Biochemist: This site mixes exposed leucines and phenylalanines with acidic side chains and open stretches of loop backbone. How does a nanobody cover the greasy parts while giving the polar groups something to replace water?

The target is a DUF1871 domain-containing protein from Cerasibacillus: MINKIATDIVKRHIDRWDPFDLLYLGAPDDEYDTEVEMIVKEFSRIQNENDLAEIIQDTFNKMFGTEQFTNEKCQPIALLIWQDILKAKK

The starting nanobody is: EVQLQESGGGLVQAGGSLRLSCAASGSISSINLVGWYRQAPGKQREVVAVIRSDGRAFYVDSVKGRFTISRDNAKNTVYLQMNSLKPEDTAVYYCNVDPIRGSGDGEWGKGTLVTVSS

The two are predicted to dock like this:
């Protein structure tokens, strides 16, 4: 299992990002957990924040049946996640 | 590509009711999320309610118990039933599919004006 640390970091950031306002509107705390797991599953392929942004984009577009997520829109959240991942490795 | 058009706004007394409609140009059965948003004069647009394809609905606290969002996939329409209306609900109301924060104004329709008088 890739690890709990990566899952906790990704979950914290995705839940705060809340791109559809679902958590803000009172959805359960696990609303995005499937997307979090899909992202963490791909971590062995991620070399930088751009790779992470692409995975976030692909995951959310697939799970919500949309194409509105772009690499550019996902870059800010990917950078925040990646910075914390790098800190945890040190 | 699905286009949306809002209707059903108007002038109503406080305590009254209105039903807004969001009519889609194509099928909404595969659309995971539709939301209603509102913008009062001089304020930022805010989320009011969202409904998912499985029928789960979520509401901002200020409208809980008063507003009901629903979808009718056969009619390709999403509704917002607004009861117990207050002057604070006065705004232009918009619907959108899979709305993402930061999407910009080019993806929004003209909206439908709701005015609640006391």

Structural biologist: All structures and outcomes here are computed, with no experimental measurement behind them. Numbering runs sequentially along each chain, without an antibody scheme. Initially, binder Leu33, Val47, Val50 and Phe58 cover a patch around target Phe20, Leu22 and Leu25, while binder arginines pair with target Asp21 and Glu31. Each variant is built on, and compared with, the best design so far, the template.

Biochemist: What does p.Asn32Asp/p.Glu107Asp do?

Structural biologist: Predicted affinity is essentially unchanged, so the template stays. In CDR1, Asp32 still rests against target Phe64 but loses asparagine's hydrogen bond to the Met63 backbone, as expected of a carboxylate that cannot donate one. In CDR3, shortening Glu107 removes only a glancing contact with target Lys73.

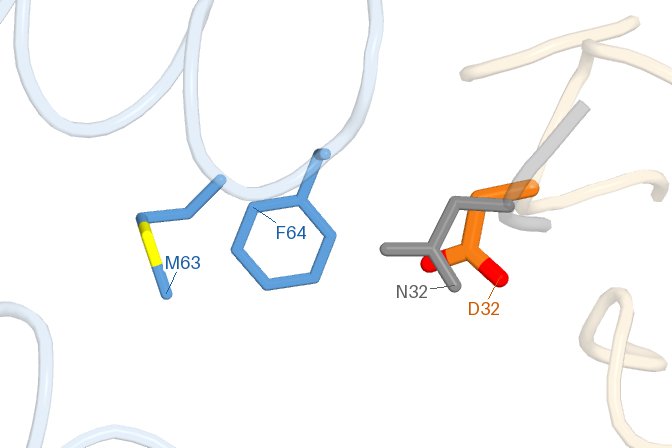
The p.Asn32Asp substitution beside target Met63 and Phe64, with the old side chain gray, the new one orange and target residues blue. Each close-up shows one of several predicted models, with close polar atoms joined by dashes; some don't hold up in repeat predictions, and the text doesn't count them.

Biochemist: And p.Ser30Gly/p.Ile31Arg/p.Leu33Phe, all in CDR1?

Structural biologist: Predicted affinity again holds level, and nothing is kept. Position 30 remains unengaged. Unlike isoleucine, Arg31 reaches the target, forming salt bridges with Glu31 and Glu35 and lying against Met63 and Phe64. Phe33 adds target Phe64 to leucine's contacts. However, binder Asn32 loses its contacts and Phe58 leaves target Leu22, so gains and losses may cancel.

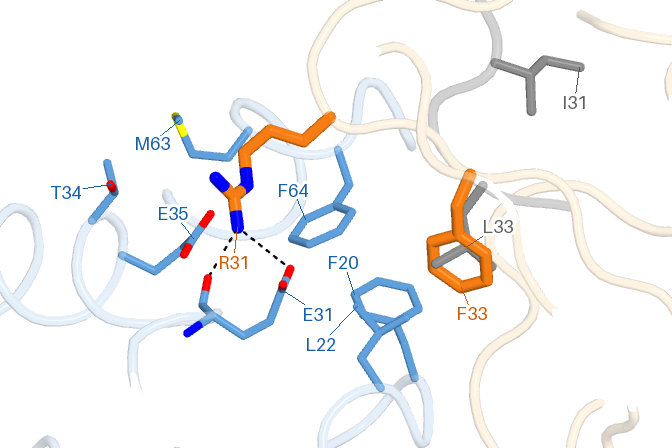
The p.Ile31Arg/p.Leu33Phe substitutions with target Phe20, Leu22, Glu31, Glu35, Met63 and Phe64.

Biochemist: What about p.Arg52Met/p.Phe58Ile in CDR2?

Structural biologist: Predicted affinity decreases sharply, and no reliable binding arrangement emerges. Methionine cannot reproduce Arg52's salt bridge to target Glu31, and isoleucine lacks the flat face that Phe58 lays over target Leu22, Leu25 and Ala27. Either could be responsible.

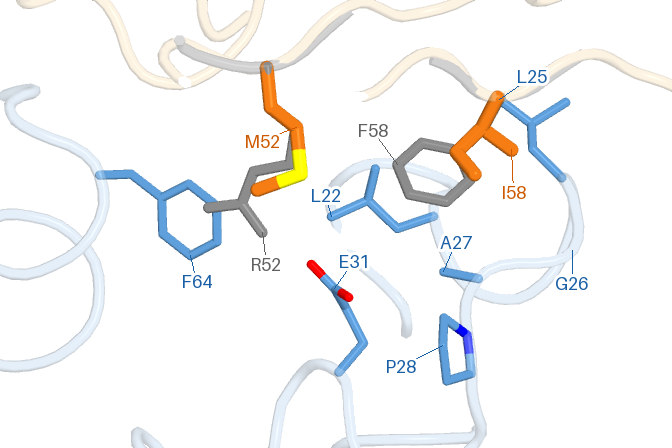
The p.Arg52Met/p.Phe58Ile variant overlaid on the template's pose, near target Leu22, Leu25, Glu31 and Phe64.

Biochemist: How does p.Phe58Asn/p.Tyr59Arg/p.Asp98Trp fare?

Structural biologist: Predicted affinity decreases. In CDR2, a small amide replaces the ring at 58, while Tyr59 only grazes target Leu25 to begin with. In CDR3, tryptophan may crowd the spot where Asp98 meets target Thr66 and Gln68. The variant's placement is too uncertain to check that.

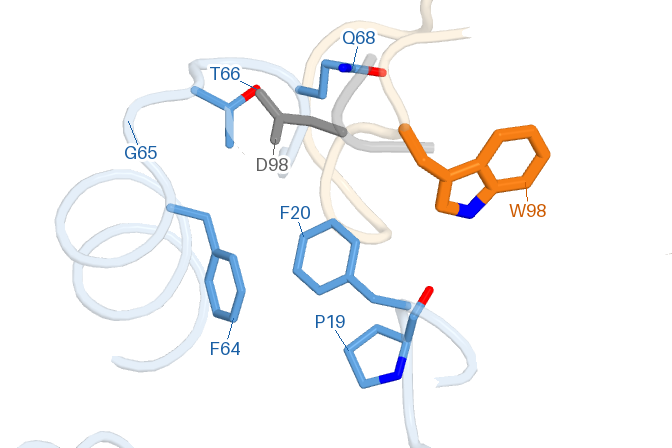
The p.Asp98Trp substitution overlaid on the template's pose, near target Phe64, Gly65, Thr66 and Gln68.

Biochemist: And p.Phe58Trp/p.Val97Ile/p.Pro99Glu?

Structural biologist: Predicted affinity decreases here too, without a trustworthy pose. Tryptophan may be too bulky for Phe58's seat. In CDR3, Val97 bonds to target Gln68 through its backbone, which isoleucine could also do, but Glu99 puts a charge where proline skims nonpolar target Pro19 and Phe20.

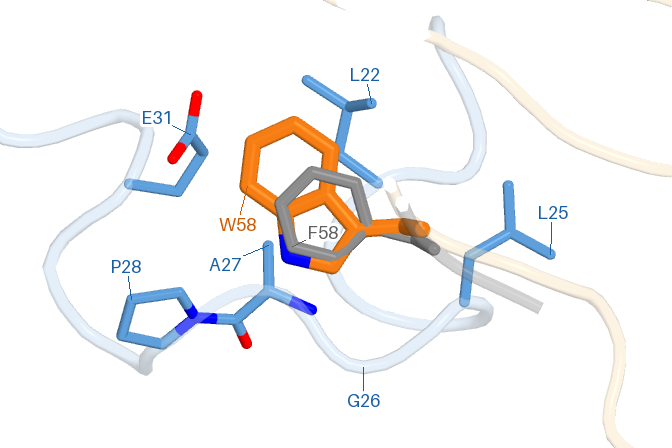
The p.Phe58Trp substitution with target Leu22, Leu25, Ala27 and Pro28.

Biochemist: What happens with p.Ile31Arg/p.Arg52Phe/p.Asp98Asn?

Structural biologist: Predicted affinity increases greatly, and this becomes the template. Where isoleucine has no steady partner, Arg31 hydrogen-bonds to the target Lys62 backbone and stretches along Met63, Phe64 and Gly65. Phe52 trades arginine's contacts with target Glu31 and Phe64 for nonpolar packing against Leu22, leaving binder Arg56 to pair with that glutamate. Asn98 stays against target Thr66 and bonds to the Phe64 backbone, plausibly because its amide supplies the donor that aspartate lacks.

Binder Phe58 also exchanges target Leu22 for Gly26 and Pro28, and binder positions 97 and 98 lose their backbone bonds to target Gln68. No single substitution can be credited.

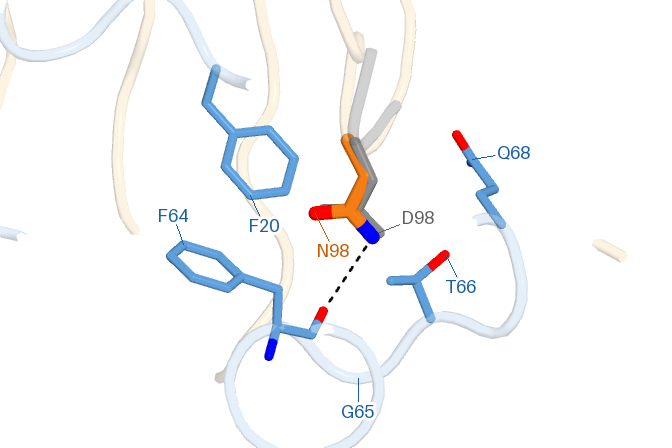
The p.Asp98Asn substitution with target Phe64, Gly65, Thr66 and Gln68.

Biochemist: From there, what does p.Arg31Ile/p.Phe58Tyr/p.Arg101Gly give?

Structural biologist: A decrease in predicted affinity. Ile31 loses the bond to target Lys62 and most of the packing. In CDR3, Gly101 keeps a backbone bond to target Pro19 but forfeits arginine's salt bridge to Asp21 and bonds to the Trp17 and Asp18 backbone. Tyr58 retains phenylalanine's contacts, so the missing arginines are the likelier cause.

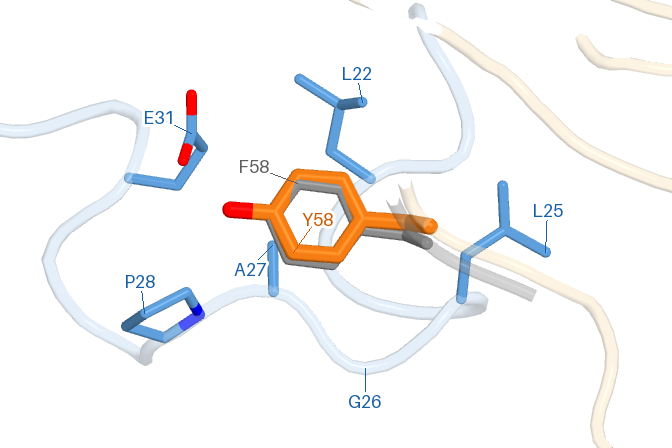
The p.Phe58Tyr substitution with target Leu25, Gly26, Ala27 and Pro28.

Biochemist: And p.Arg56Ser/p.Phe58Asn in CDR2?

Structural biologist: Predicted affinity decreases, and the nanobody docks differently. Ser56 brushes target Arg16, while Asn58 bonds to target Gln83. Removing both the salt bridge to target Glu31 and the ring over the Leu25 to Pro28 stretch probably releases CDR2 from its site.

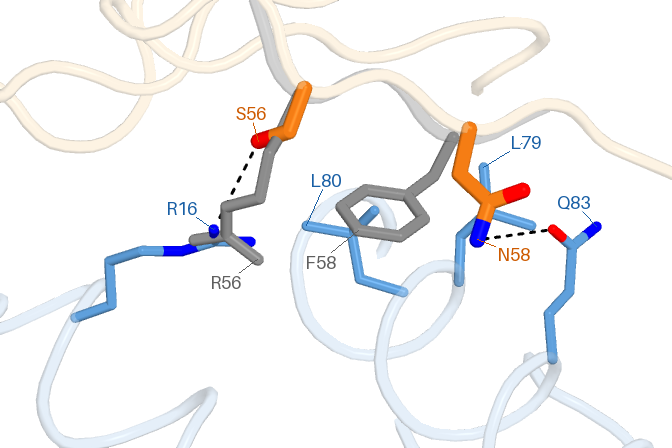
The p.Arg56Ser/p.Phe58Asn substitutions near target Arg16 and Gln83, with the template overlaid on the variant's pose.

Biochemist: What of p.Val50Met/p.Asn98Pro/p.Ile100Leu?

Structural biologist: That combination decreases predicted affinity. Met50 in CDR2 touches target Leu25 just as valine does. Pro98 makes a backbone bond to target Gln68 but loses asparagine's contacts with Phe64 and Thr66. Nearby in CDR3, Leu100 keeps none of isoleucine's packing against target Phe20, Gln68 and Phe69, perhaps because it branches differently or because proline reshapes the loop.

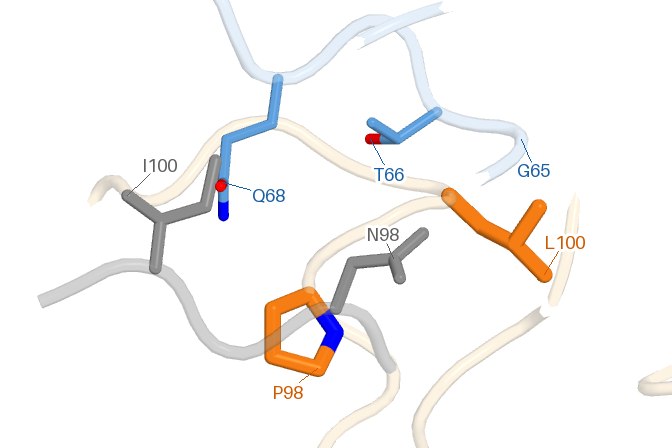
The p.Asn98Pro/p.Ile100Leu substitutions near target Gly65, Thr66 and Gln68, with the template overlaid on the variant's pose.

Biochemist: How about p.Leu33Ile/p.Phe58Ser?

Structural biologist: Predicted affinity decreases steeply, and the nanobody cannot be placed with confidence. Serine offers little of the ring's nonpolar surface, and isoleucine, branching nearer the backbone, may fit poorly where Leu33 meets target Phe20, Leu22 and Phe64.

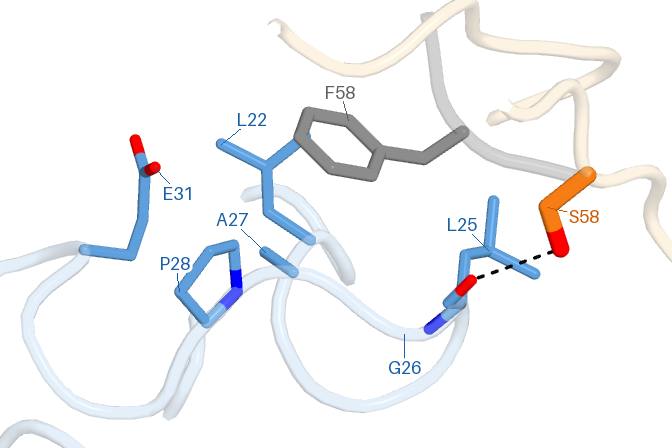
The p.Phe58Ser substitution with target Leu25, Gly26, Ala27 and Pro28.

Biochemist: And p.Leu33Phe/p.Phe52Trp/p.Phe58Gln?

Structural biologist: Another large decrease in predicted affinity, with the pose unresolved. Enlarging binder positions 33 and 52 together might crowd their shared partner, target Leu22, while glutamine puts a flexible, polar chain where a ring covers target Leu25.

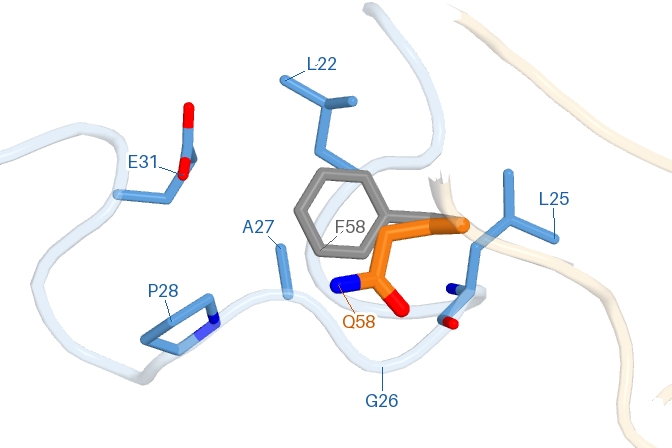
The p.Phe58Gln substitution overlaid on the template's pose, near target Leu25, Ala27 and Pro28.

Biochemist: What follows from p.Leu33Arg/p.Phe52Ile?

Structural biologist: Predicted affinity decreases strongly. There is no dependable structure to inspect, but burying arginine's charge among target Phe20, Leu22 and Phe64 would probably be costly, and Ile52 may fall short of target Leu22.

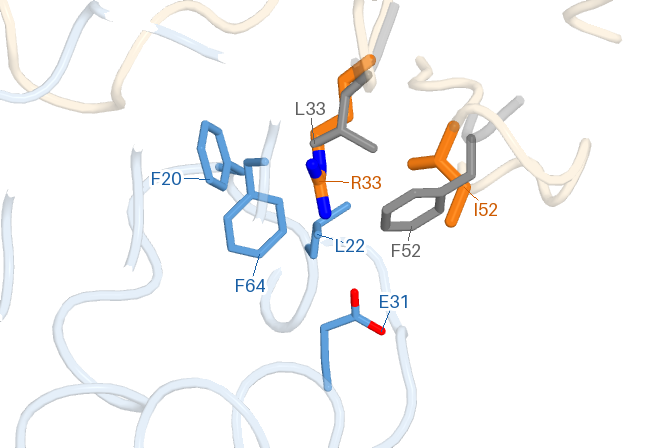
The p.Leu33Arg/p.Phe52Ile substitutions with target Phe20, Leu22, Glu31 and Phe64.

Biochemist: And p.Leu33Met/p.Asn98Tyr?

Structural biologist: The decrease in predicted affinity is large, and the pose shifts. Neither new residue holds a steady contact, so leucine's nonpolar packing and asparagine's bond to target Phe64 both disappear. Binder Ile100 also leaves target Phe20. Tyrosine's bulk could be displacing CDR3, though methionine may contribute.

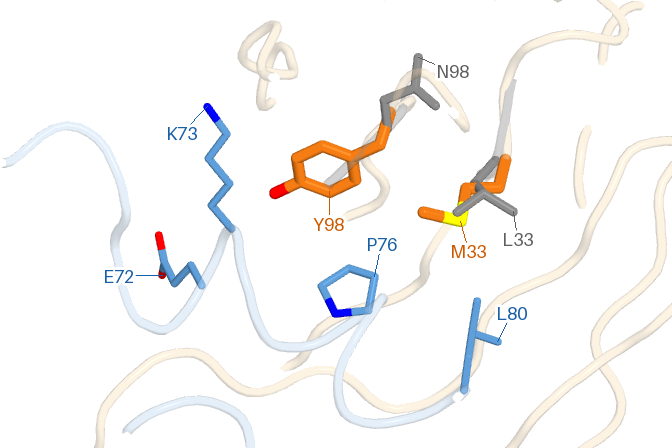
The p.Leu33Met/p.Asn98Tyr substitutions with target Glu72, Lys73, Pro76 and Leu80, the template overlaid on the variant's pose.

Biochemist: What does p.Arg31Phe/p.Arg101Tyr do?

Structural biologist: It decreases predicted affinity. Phe31 merely grazes target Gly65. Tyr101 lies against target Pro19 and keeps that backbone bond, but loses the links to Trp17, Asp18 and Asp21. Binder Leu33 and Ile100 shed some packing too. Rings seem poor substitutes for arginine's charge and hydrogen-bond donors here.

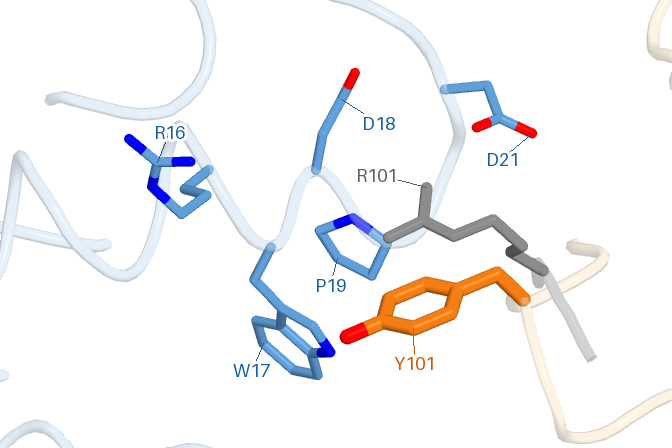
The p.Arg101Tyr substitution with target Trp17, Asp18, Pro19 and Asp21.

Biochemist: And p.Arg56Tyr/p.Phe58Tyr?

Structural biologist: Predicted affinity decreases sharply, leaving no convincing pose. Because Tyr58 preserves the ring's contacts in an earlier variant, suspicion falls on losing Arg56's salt bridge to target Glu31, although the two tyrosines might also obstruct each other.

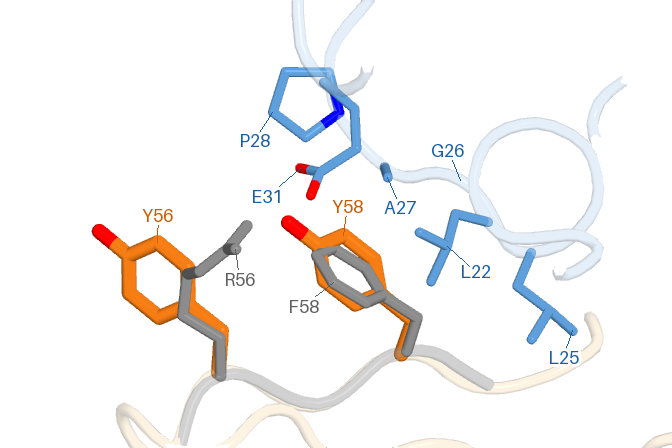
The p.Arg56Tyr/p.Phe58Tyr variant overlaid on the template's pose, near target Leu25, Pro28 and Glu31.

Biochemist: What about p.Leu33Phe/p.Phe58Tyr?

Structural biologist: Predicted affinity increases, and both substitutions enter the template. Phe33 keeps target Phe20 and Leu22 but gives up Phe64, while Tyr58 covers the same stretch as phenylalanine. Binder Asn98 and Ile100 gain backbone hydrogen bonds to target Gln68. The larger side chains may seat the nanobody a little differently, but their own contacts do not explain the gain.

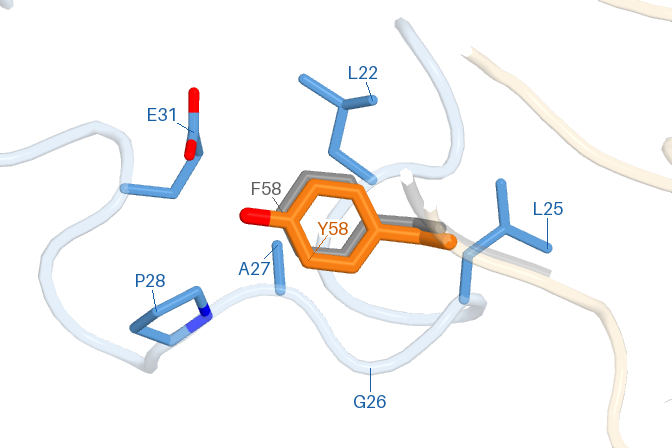
The p.Phe58Tyr substitution beside target Leu25, Gly26, Ala27 and Pro28.

Biochemist: How does p.Arg31Ile/p.Phe33Leu/p.Asn98Pro compare?

Structural biologist: Predicted affinity decreases. Ile31 disengages, Leu33 keeps target Phe20 without Leu22, and Pro98 retains the backbone bond to target Gln68 but has no donor for Phe64. Binder Asn32 also loses its bond to target Gly65. New contacts, from binder Asn32 and Phe52 to target Phe64 and from binder Arg101 to target Arg16, apparently cannot compensate.

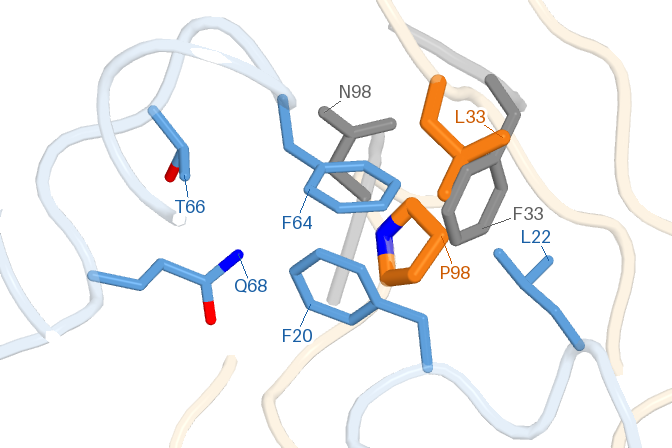
The p.Phe33Leu/p.Asn98Pro substitutions with target Phe20, Leu22, Phe64 and Gln68.

Biochemist: And p.Asn32His/p.Ile100His?

Structural biologist: Predicted affinity decreases greatly. His32 keeps the bond to the target Gly65 backbone but loses the one to Phe64. His100 retains isoleucine's packing partners and adds target Pro19, yet both it and binder Asn98 lose their backbone bonds to target Gln68, which binder Ser103 now engages. Polar imidazole may suit target Phe20 and Phe69 poorly, though the contacts only partly explain so large a drop.

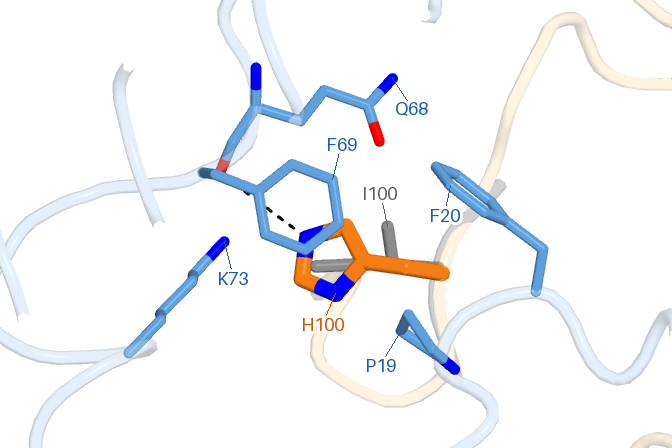
The p.Ile100His substitution with target Pro19, Phe20, Gln68, Phe69 and Lys73.

Biochemist: Which design comes out best overall?

Structural biologist: The one carrying p.Ile31Arg/p.Leu33Phe/p.Arg52Phe/p.Phe58Tyr/p.Asp98Asn. Its predicted affinity is far above the starting nanobody's, and its interface is modelled with confidence.

Its sequence is: EVQLQESGGGLVQAGGSLRLSCAASGSISSRNFVGWYRQAPGKQREVVAVIFSDGRAYYVDSVKGRFTISRDNAKNTVYLQMNSLKPEDTAVYYCNVNPIRGSGDGEWGKGTLVTVSS

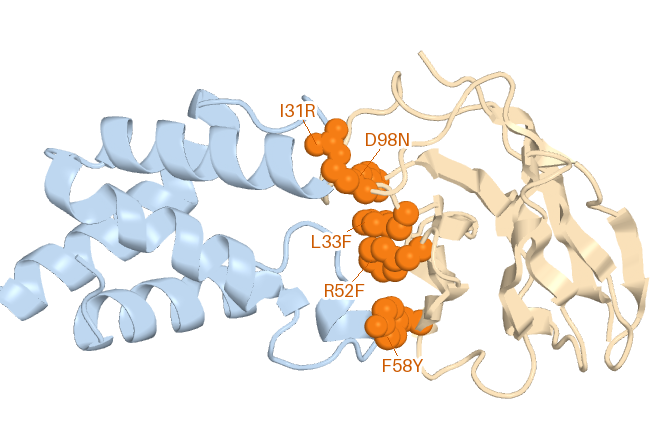
The whole final complex, with the target pale blue, the binder pale orange and side chains that differ from the start as orange spheres.

Biochemist: So what does this target want from a binder?

Structural biologist: The predictions favor a nonpolar center bordered by hydrogen-bond donors and positive charges. Since substitutions always come in groups, each position's preference is an inference. In the center, binder Phe33 and Phe52 cover target Leu22, Val47 and Val50 meet target Leu25, and Ile100 lies against target Phe20 and Phe69. Binder position 58 favors tyrosine or phenylalanine across the target's Leu25 to Pro28 stretch.

Around them, binder Arg31, Asn32 and Asn98 bond to the target backbone between Lys62 and Gly65, and the CDR3 backbone engages target Gln68. Binder Arg56 and Arg101 pair with target Glu31 and Asp21, respectively.

On the binder, the predictions argue against removing those three arginines, burying a charge at 33, or putting proline or a large ring at 98. They also disfavor the variants with leucine or histidine at 100, and every variant that replaces the ring at 58 with a small polar side chain, isoleucine or tryptophan.